# Tuning the interface of a minibinder against a protein adenylyltransferase

The starting design was a three-helix minibinder of 64 residues, with its third helix lying along a protein adenylyltransferase. All structures and binding effects described here were predicted by computer, not measured in a laboratory.

Target sequence, possibly a single domain of the enzyme: MKTLQEIMEILIGQKEELRKKYKIKKIKIFGSYARGEQREASDIDLIVDFEEIPTFIELMKIQEELEKLLGVKVDLLTEESISPFIKPYIKEVVTI

Starting binder: SLRATIKSYIDRLRDLGLLTDEDVAILKAKADRIVADGDRYSLRRMYRNANFSLGVAREEAAAQ

This is the structural model for those sequences.
Amino acid sequence: MKTLQEIMEILIGQKEELRKKYKIKKIKIFGSYARGEQREASDIDLIVDFEEIPTFIELMKIQEELEKLLGVKVDLLTEESISPFIKPYIKEVVTI
Amino acid sequence: SLRATIKSYIDRLRDLGLLTDEDVAILKAKADRIVADGDRYSLRRMYRNANFSLGVAREEAAAQ
């Protein structure tokens, strides 16, 4: 199980590659990882802001690549996909 | 079912010209493999990605 700090260090270390390869402008971490309440099987909740919206195939690849990079399951949302039903659960956000 | 919904969204993306027939076959097989593996997390993520992509495609069509 990784900590929030370990996740941040990995993402910060890869920031330029993520921007160049996947057009990622910003990553926000929320949920159990942001609160320090994650368990062994917890996914990490990410909100990703893209310079260009990826295609369906690109989005699947980006999600798989982030899981490989972080060594944990990733639940990826885009800024555009945040609904009123999930908005109350997006608090204590950490921005990269 | 969630798998059936994913396959329906994949067909709709093809109908909009965003996926080839080969893409559809590969993606449907992937959904079937995820179900066979019992990986409910990956299946939910595949649904979210398909739903988002379809939403974007429908917005672009409406704006023309």

The binder's Ile10, Leu13, Leu27, Met46, Asn49, Ala50 and Ser53 gathered around the target's Phe56, part of a hydrophobic helical patch that included Ile57, Leu59 and Met60. The binder's Tyr41, Arg45 and Arg48 reached toward a target strand carrying Asp75 and Leu77. Each variant was made from, and compared with, the best design so far, called the baseline.

## The pocket around target Phe56

The first variant changed binder alanine 50 to isoleucine, replacing a methyl group that rested against target Phe56. The edit was predicted to be damaging, and the binder could no longer be placed reliably. A branched side chain probably needed more room than the ring left.

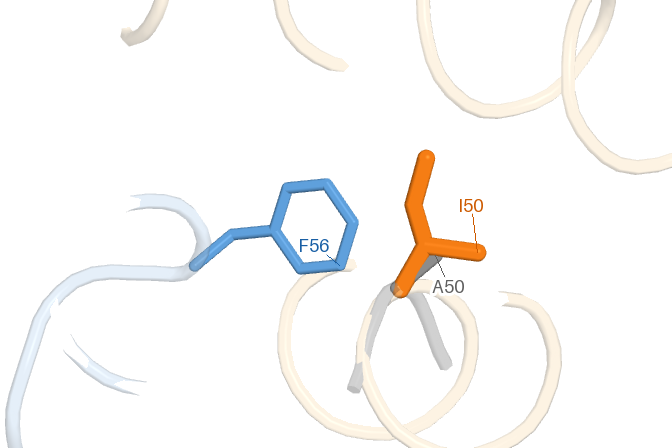
Binder alanine 50 to isoleucine beside target Phe56, with the old side chain in gray, the new one in orange and target residues in blue. Each close-up shows one of several predicted models, with close polar atoms joined by dashes; the discussion ignores those that don't recur across predictions.

Binder isoleucine 10, which touched the same ring from the first helix, was changed to tryptophan. The modelled interaction got weaker, with no dependable arrangement of the complex. The large indole may have crowded the pocket.

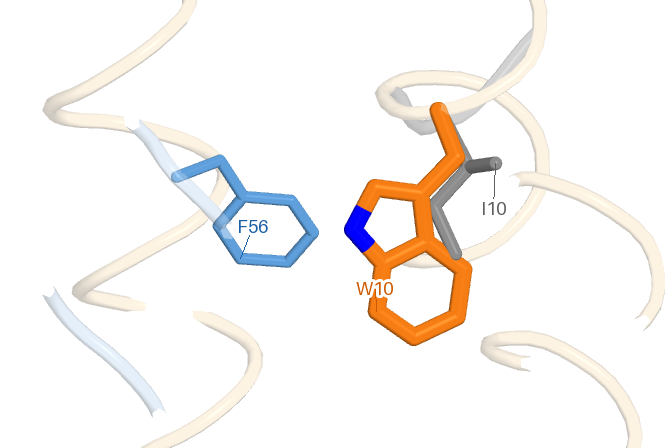
Binder isoleucine 10 to tryptophan, overlaid on the baseline pose, near target Phe56.

## The third helix and the target strand

Binder arginine 45 to alanine removed a side chain that lay against target Gln63 and Asp75, formed a salt bridge with Glu67 and hydrogen-bonded to the Val74 backbone. This was predicted to be tolerated, and the baseline stayed. Alanine only grazed Gln63, suggesting that arginine's polar bonds had barely repaid the cost of ordering and desolvating it.

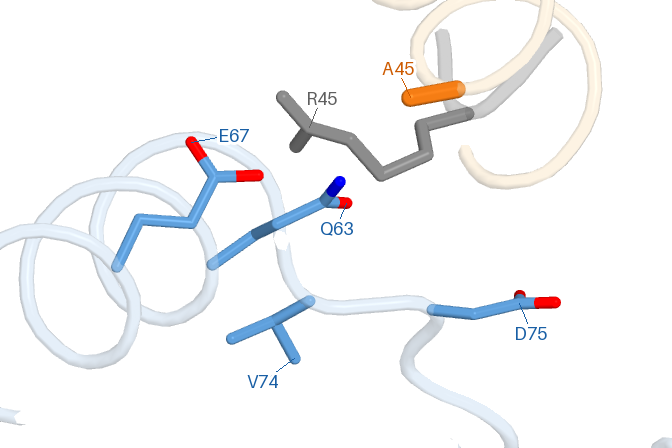
Binder arginine 45 to alanine, with target Gln63, Glu67, Val74 and Asp75.

The next variant combined binder arginine 48 to lysine, alanine 50 to leucine and valine 56 to leucine. On the target, the arginine had paired with Asp75 and touched Leu77, the alanine had met Phe56, and the valine Ile53. The combination was predicted to be damaging and left the binding geometry uncertain. Crowding at position 50 would fit the earlier isoleucine result, although no edit was isolated.

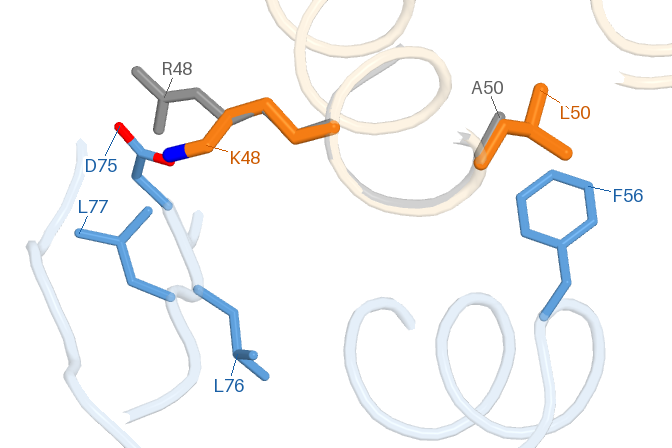
Binder arginine 48 to lysine and alanine 50 to leucine, overlaid on the baseline pose, with target Phe56, Asp75, Leu76 and Leu77.

Binder arginine 45 to isoleucine again replaced the residue spanning target Gln63, Glu67, Val74 and Asp75. The modelled interaction got stronger, and this variant became the baseline. Ile45 rested against target Asp75, while binder Asn49 gained a hydrogen bond to the target's Leu76 backbone and binder Leu27 reached target Met60. In exchange, the binder's Met46, Arg48 and Phe52 lost their respective links to target Met60, Asp75 and Leu59. A compact, branched side chain may have let the helix settle more favorably against the strand.

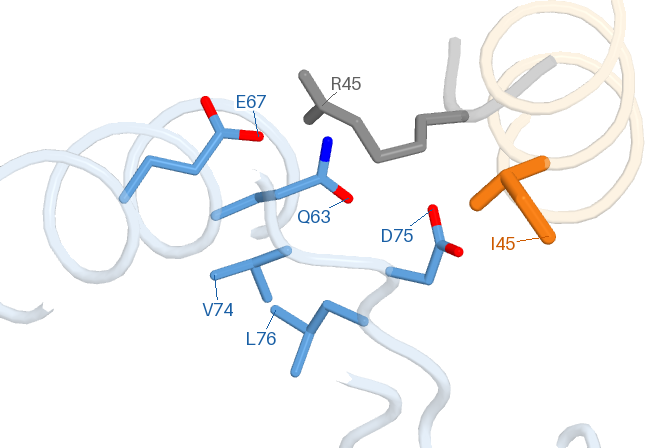
Binder arginine 45 to isoleucine, with target Gln63, Glu67, Val74, Asp75 and Leu76.

## Between the charged edge and the hydrophobic patch

Binder isoleucine 10 to valine, aspartate 23 to asparagine and tyrosine 41 to glutamate came together. The old residues had touched target Phe56, Ile57 and Asp75, respectively, and the tyrosine had also hydrogen-bonded to target Asp45. The modelled interaction became much weaker, and no trustworthy placement emerged. Glutamate may have been repelled by the target's aspartates, though the other edits could have contributed.

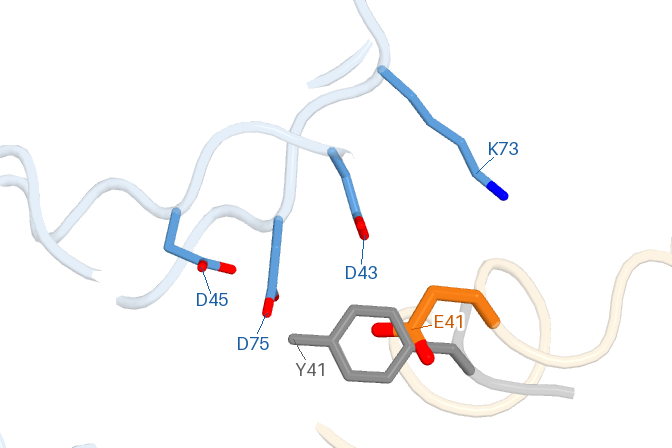
Binder tyrosine 41 to glutamate, with target Asp43, Asp45, Lys73 and Asp75.

Binder aspartate 39 to tyrosine altered a loop residue with no consistent target contact. It was predicted to be severely damaging, leaving the complex poorly defined. The contacts did not explain this; the aspartate might have supported the binder's own turn.

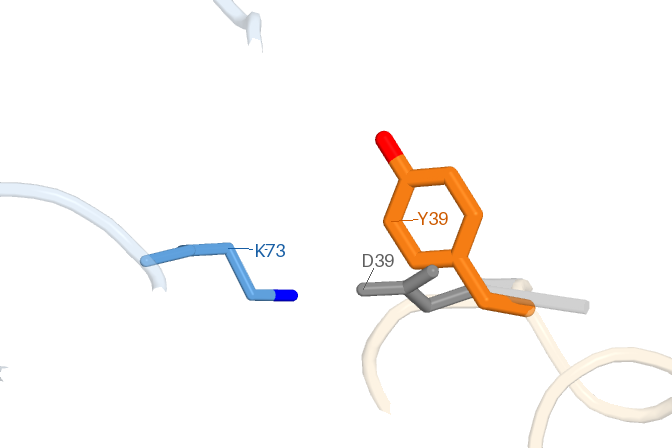
Binder aspartate 39 to tyrosine, overlaid on the baseline pose, near target Lys73.

Binder serine 53, which sat against target Phe56, was changed to glutamate. The modelled interaction weakened sharply, and the binder had no clear position. A longer, charged side chain probably fitted poorly so close to the ring.

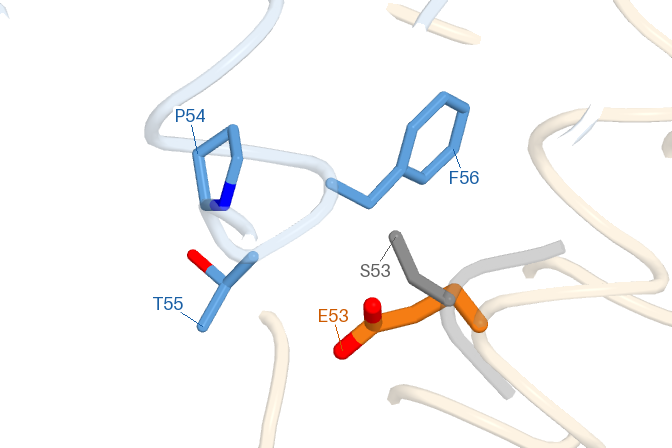
Binder serine 53 to glutamate, with target Pro54, Thr55 and Phe56.

Binder isoleucine 45 to phenylalanine replaced the side chain resting on target Asp75. The edit was predicted to be highly damaging, and its new contacts could not be assigned. Given the alanine and isoleucine results, shape seemed to matter here: a rigid ring may not have fitted against the strand, whereas the original arginine could bend.

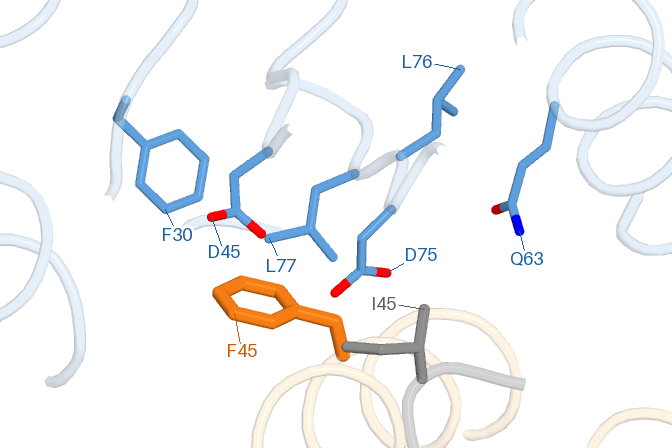
Binder isoleucine 45 to phenylalanine, with target Phe30, Asp45, Gln63, Asp75, Leu76 and Leu77.

Another variant joined binder lysine 30 to tryptophan, aspartate 39 to glutamate and arginine 48 to histidine. The lysine had touched target Met60, the aspartate had no steady partner, and the arginine had met target Leu77 and hydrogen-bonded to the Ser81 backbone. The modelled interaction got far weaker, without a reliable docking arrangement. Sensitivity at position 39 was one possible cause, inseparable from the other two edits.

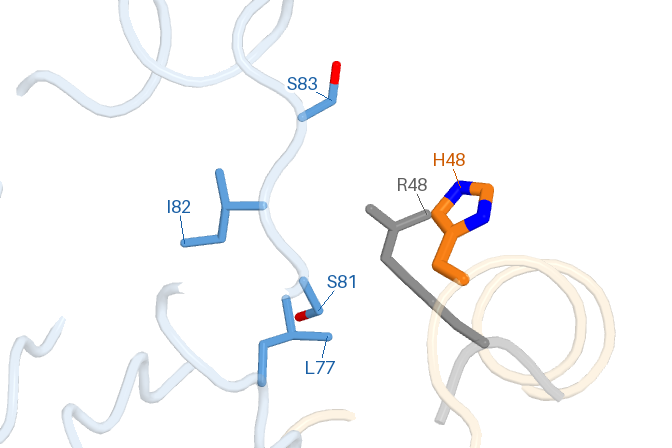
Binder arginine 48 to histidine, overlaid on the baseline pose, with target Leu77, Ser81, Ile82 and Ser83.

Binder aspartate 23 to isoleucine changed a second-helix residue lying against target Ile57. This was predicted to be strongly damaging, and the binder's placement became uncertain. The contacts offered no explanation, since a hydrophobic neighbor would ordinarily suit isoleucine. Aspartate may instead have helped stabilize the start of its own helix.

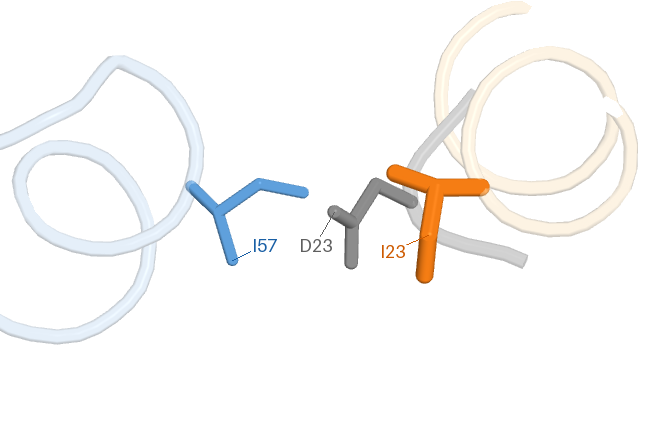
Binder aspartate 23 to isoleucine beside target Ile57.

Binder methionine 46, by now touching only target Phe56, was changed to tyrosine. The modelled interaction got much stronger, and the edit joined Ile45 in the baseline. Tyr46 lay against both Phe56 and Met60 of the target. Its broad ring probably covered this hydrophobic surface better than flexible methionine, with less freedom of motion to lose on binding.

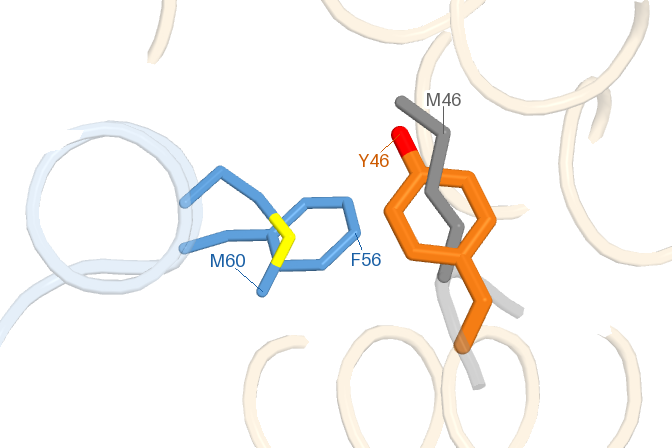
Binder methionine 46 to tyrosine, with target Phe56 and Met60.

Binder serine 53 to arginine placed a positive charge where the serine had touched target Phe56. It was predicted to be very damaging, with no well-defined complex. Because glutamate had fared similarly, excess length or burial of charge seemed a likelier cause than the sign of the charge.

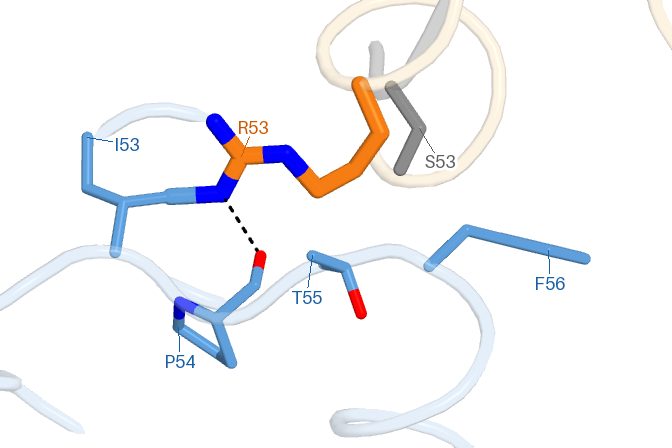
Binder serine 53 to arginine, with target Ile53, Pro54, Thr55 and Phe56.

## Facing target Asp45, Asp75 and Leu77

Binder tyrosine 41 to lysine replaced a ring that had contacted target Asp45 and Asp75 and hydrogen-bonded to the former. The modelled interaction was essentially unchanged, so the baseline kept tyrosine. Lysine formed a salt bridge with target Asp45, while binder Arg48 lost touch with target Leu77. The new charge pair apparently just offset what was given up.

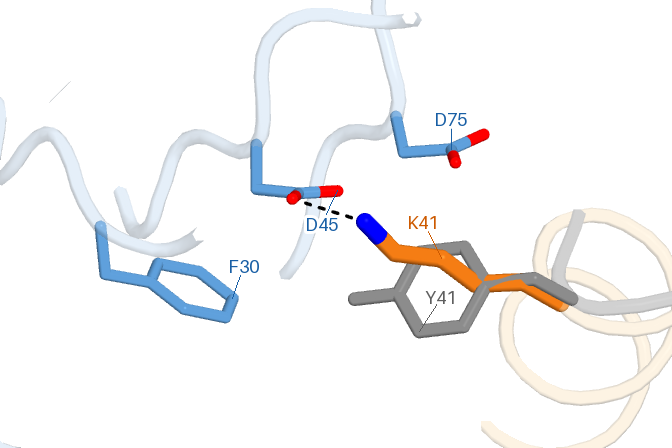
Binder tyrosine 41 to lysine, with target Phe30, Asp45 and Asp75.

Binder tyrosine 41 to lysine was then combined with leucine 18 to aspartate and arginine 48 to isoleucine. The tyrosine had met the same two aspartates, and the leucine had lacked a steady target contact. The arginine had touched target Leu77 and Ile86 and hydrogen-bonded to the Ser81 backbone. The set was predicted to be advantageous, and all three edits entered the baseline.

Binder Lys41 now formed salt bridges with both target Asp45 and Asp75, binder Ile48 rested on target Leu77, and binder Asp18 brushed target Thr55 and Phe56. Fuller charge pairing beside a hydrophobic contact could explain the gain. Since lysine alone had made little difference, at least one of its companions was probably needed.

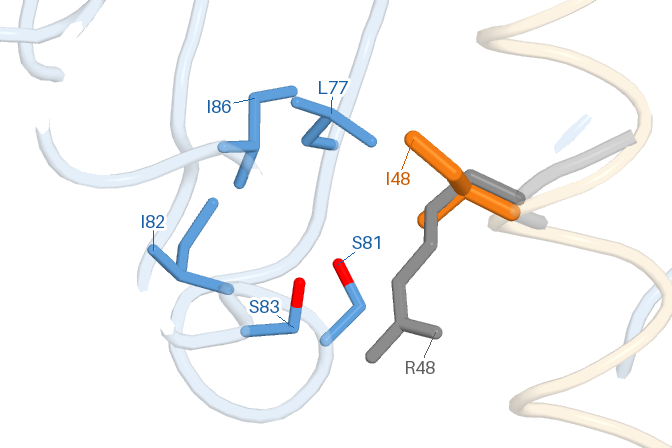
Binder arginine 48 to isoleucine, with target Leu77, Ser81, Ile82, Ser83 and Ile86.

## Target Phe56, Met60 and their surroundings

Binder leucine 13 to isoleucine moved the branch point of a side chain touching target Phe56. The edit was predicted to be tolerated but was not carried forward. Isoleucine only skimmed the ring, and binder Asn49 lost contact with target Met60, suggesting some slack in this part of the pocket.

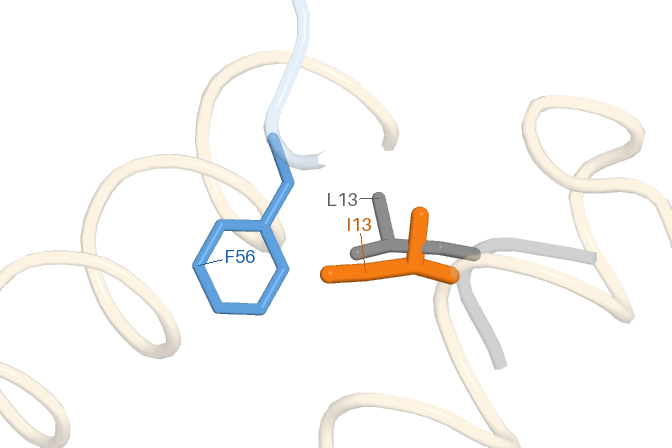
Binder leucine 13 to isoleucine beside target Phe56.

Binder tyrosine 46 to phenylalanine removed the hydroxyl from the ring covering target Phe56 and Met60. The modelled interaction held about steady, and tyrosine stayed in the baseline. Phenylalanine kept both contacts, although binder Asn49 again parted from Met60. The ring, more than the hydroxyl, therefore seemed responsible for the earlier gain.

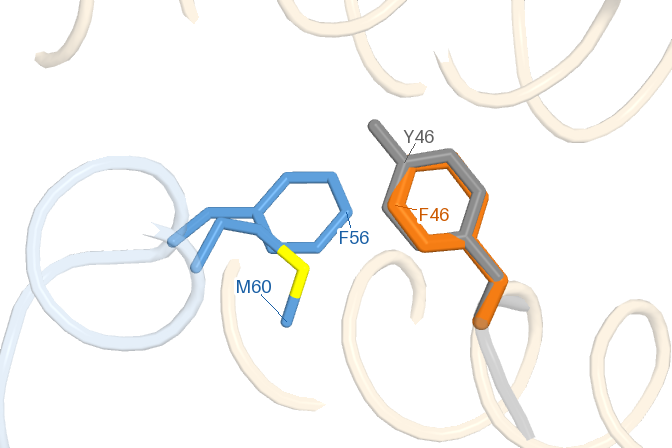
Binder tyrosine 46 to phenylalanine, with target Phe56 and Met60.

Binder isoleucine 48 to tyrosine, asparagine 49 to phenylalanine and phenylalanine 52 to valine reshaped the third helix's face. On the target, the isoleucine had touched Leu77, and the phenylalanine Ile53, Glu80 and Ser81. The asparagine had met Phe56, Leu59 and Met60 while hydrogen-bonding to the Leu76 backbone. Together the edits were predicted to be severely damaging.

Binder Tyr48 reached target Ser81, Ser83 and Ile86, hydrogen-bonding to Ser83. Binder Phe49 added packing against target Leu76 and Leu77 but lost the backbone bond, and binder Val52 kept only target Ser81. Elsewhere, binder Leu19 and Ile26 left target Ile57, while target Asp75 lost its salt bridge to binder Lys41 and came close to the like-charged binder Asp39. The added bulk may have shifted the binder, costing more than the new packing returned.

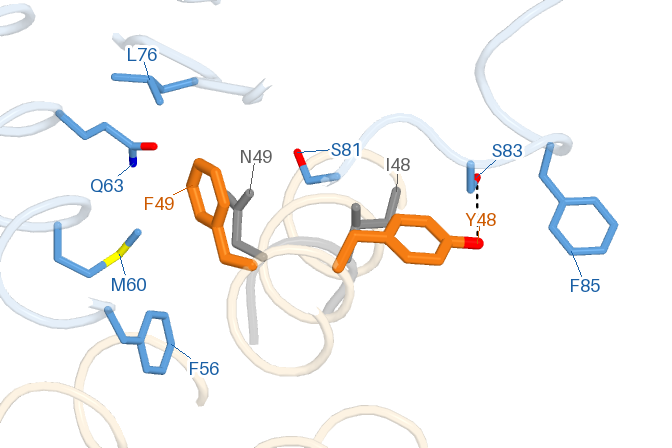
Binder asparagine 49 to phenylalanine and isoleucine 48 to tyrosine, with target Phe56, Met60, Gln63, Leu76, Ser81, Ser83 and Phe85.

A further variant combined binder aspartate 18 to leucine, leucine 27 to tryptophan and aspartate 37 to glutamine. Asp18 had brushed target Thr55 and Phe56, Leu27 had touched target Phe56, Ile57 and Met60, and Asp37 had formed a salt bridge with target Lys73. The modelled interaction got weaker, and the baseline stood.

The new leucine grazed target Ile57, tryptophan kept its predecessor's partners, and glutamine hydrogen-bonded to Lys73. Binder Lys41 and Arg44 gained packing against target Asp45 and Phe85, respectively, but binder Ile10, Ile26 and Lys30 came away from the hydrophobic patch, and binder Asp39 neared target Asp75. Wedging by tryptophan and the lost charge pair were both plausible causes.

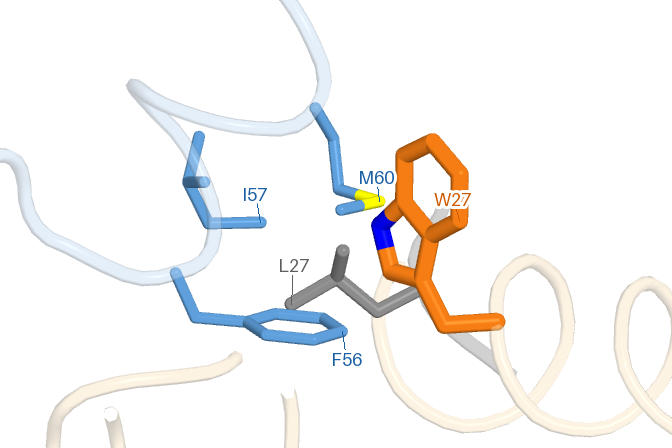
Binder leucine 27 to tryptophan, with target Phe56, Ile57 and Met60.

## The interface as a whole

The best design carried leucine 18 to aspartate, tyrosine 41 to lysine, arginine 45 to isoleucine, methionine 46 to tyrosine and arginine 48 to isoleucine. Its modelled interaction was much stronger than that of the starting design, and its interface was predicted with confidence.

Final binder: SLRATIKSYIDRLRDLGDLTDEDVAILKAKADRIVADGDRKSLRIYYINANFSLGVAREEAAAQ

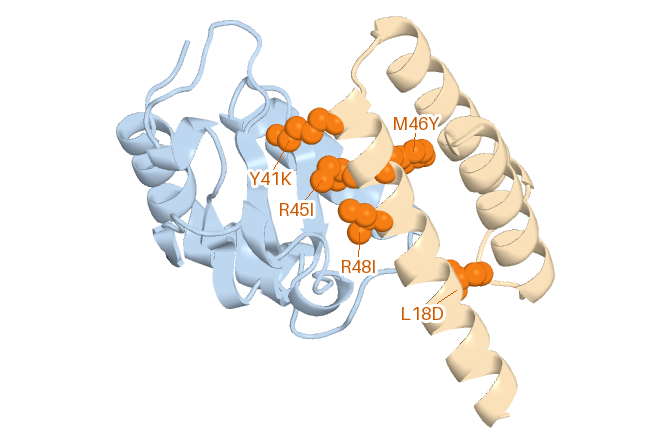
The final complex, with the target in pale blue, the binder in pale orange and side chains that differ from the start as orange spheres.

The predictions favored a snug, largely hydrophobic pocket around target Phe56 and Met60. On the binder, this meant an aromatic ring at position 46, aliphatic side chains at 10, 13 and 27, and small residues at 50 and 53. Along the target strand, they favored isoleucine at binder position 45, with Asn49 bonding to the target backbone and Phe52 retained nearby. Binder position 41 accepted tyrosine or lysine opposite the target's aspartates, with lysine doing best in the company of Ile48 and Asp18.

The predictions argued against large rings at binder positions 10 and 45, bulkier residues at 50 and long charged ones at 53. Combined edits also cast doubt on an acid at 41 and extra bulk at 27 or 49. They favored keeping the binder's Asp23 and Asp39, whose importance was not evident from their target contacts.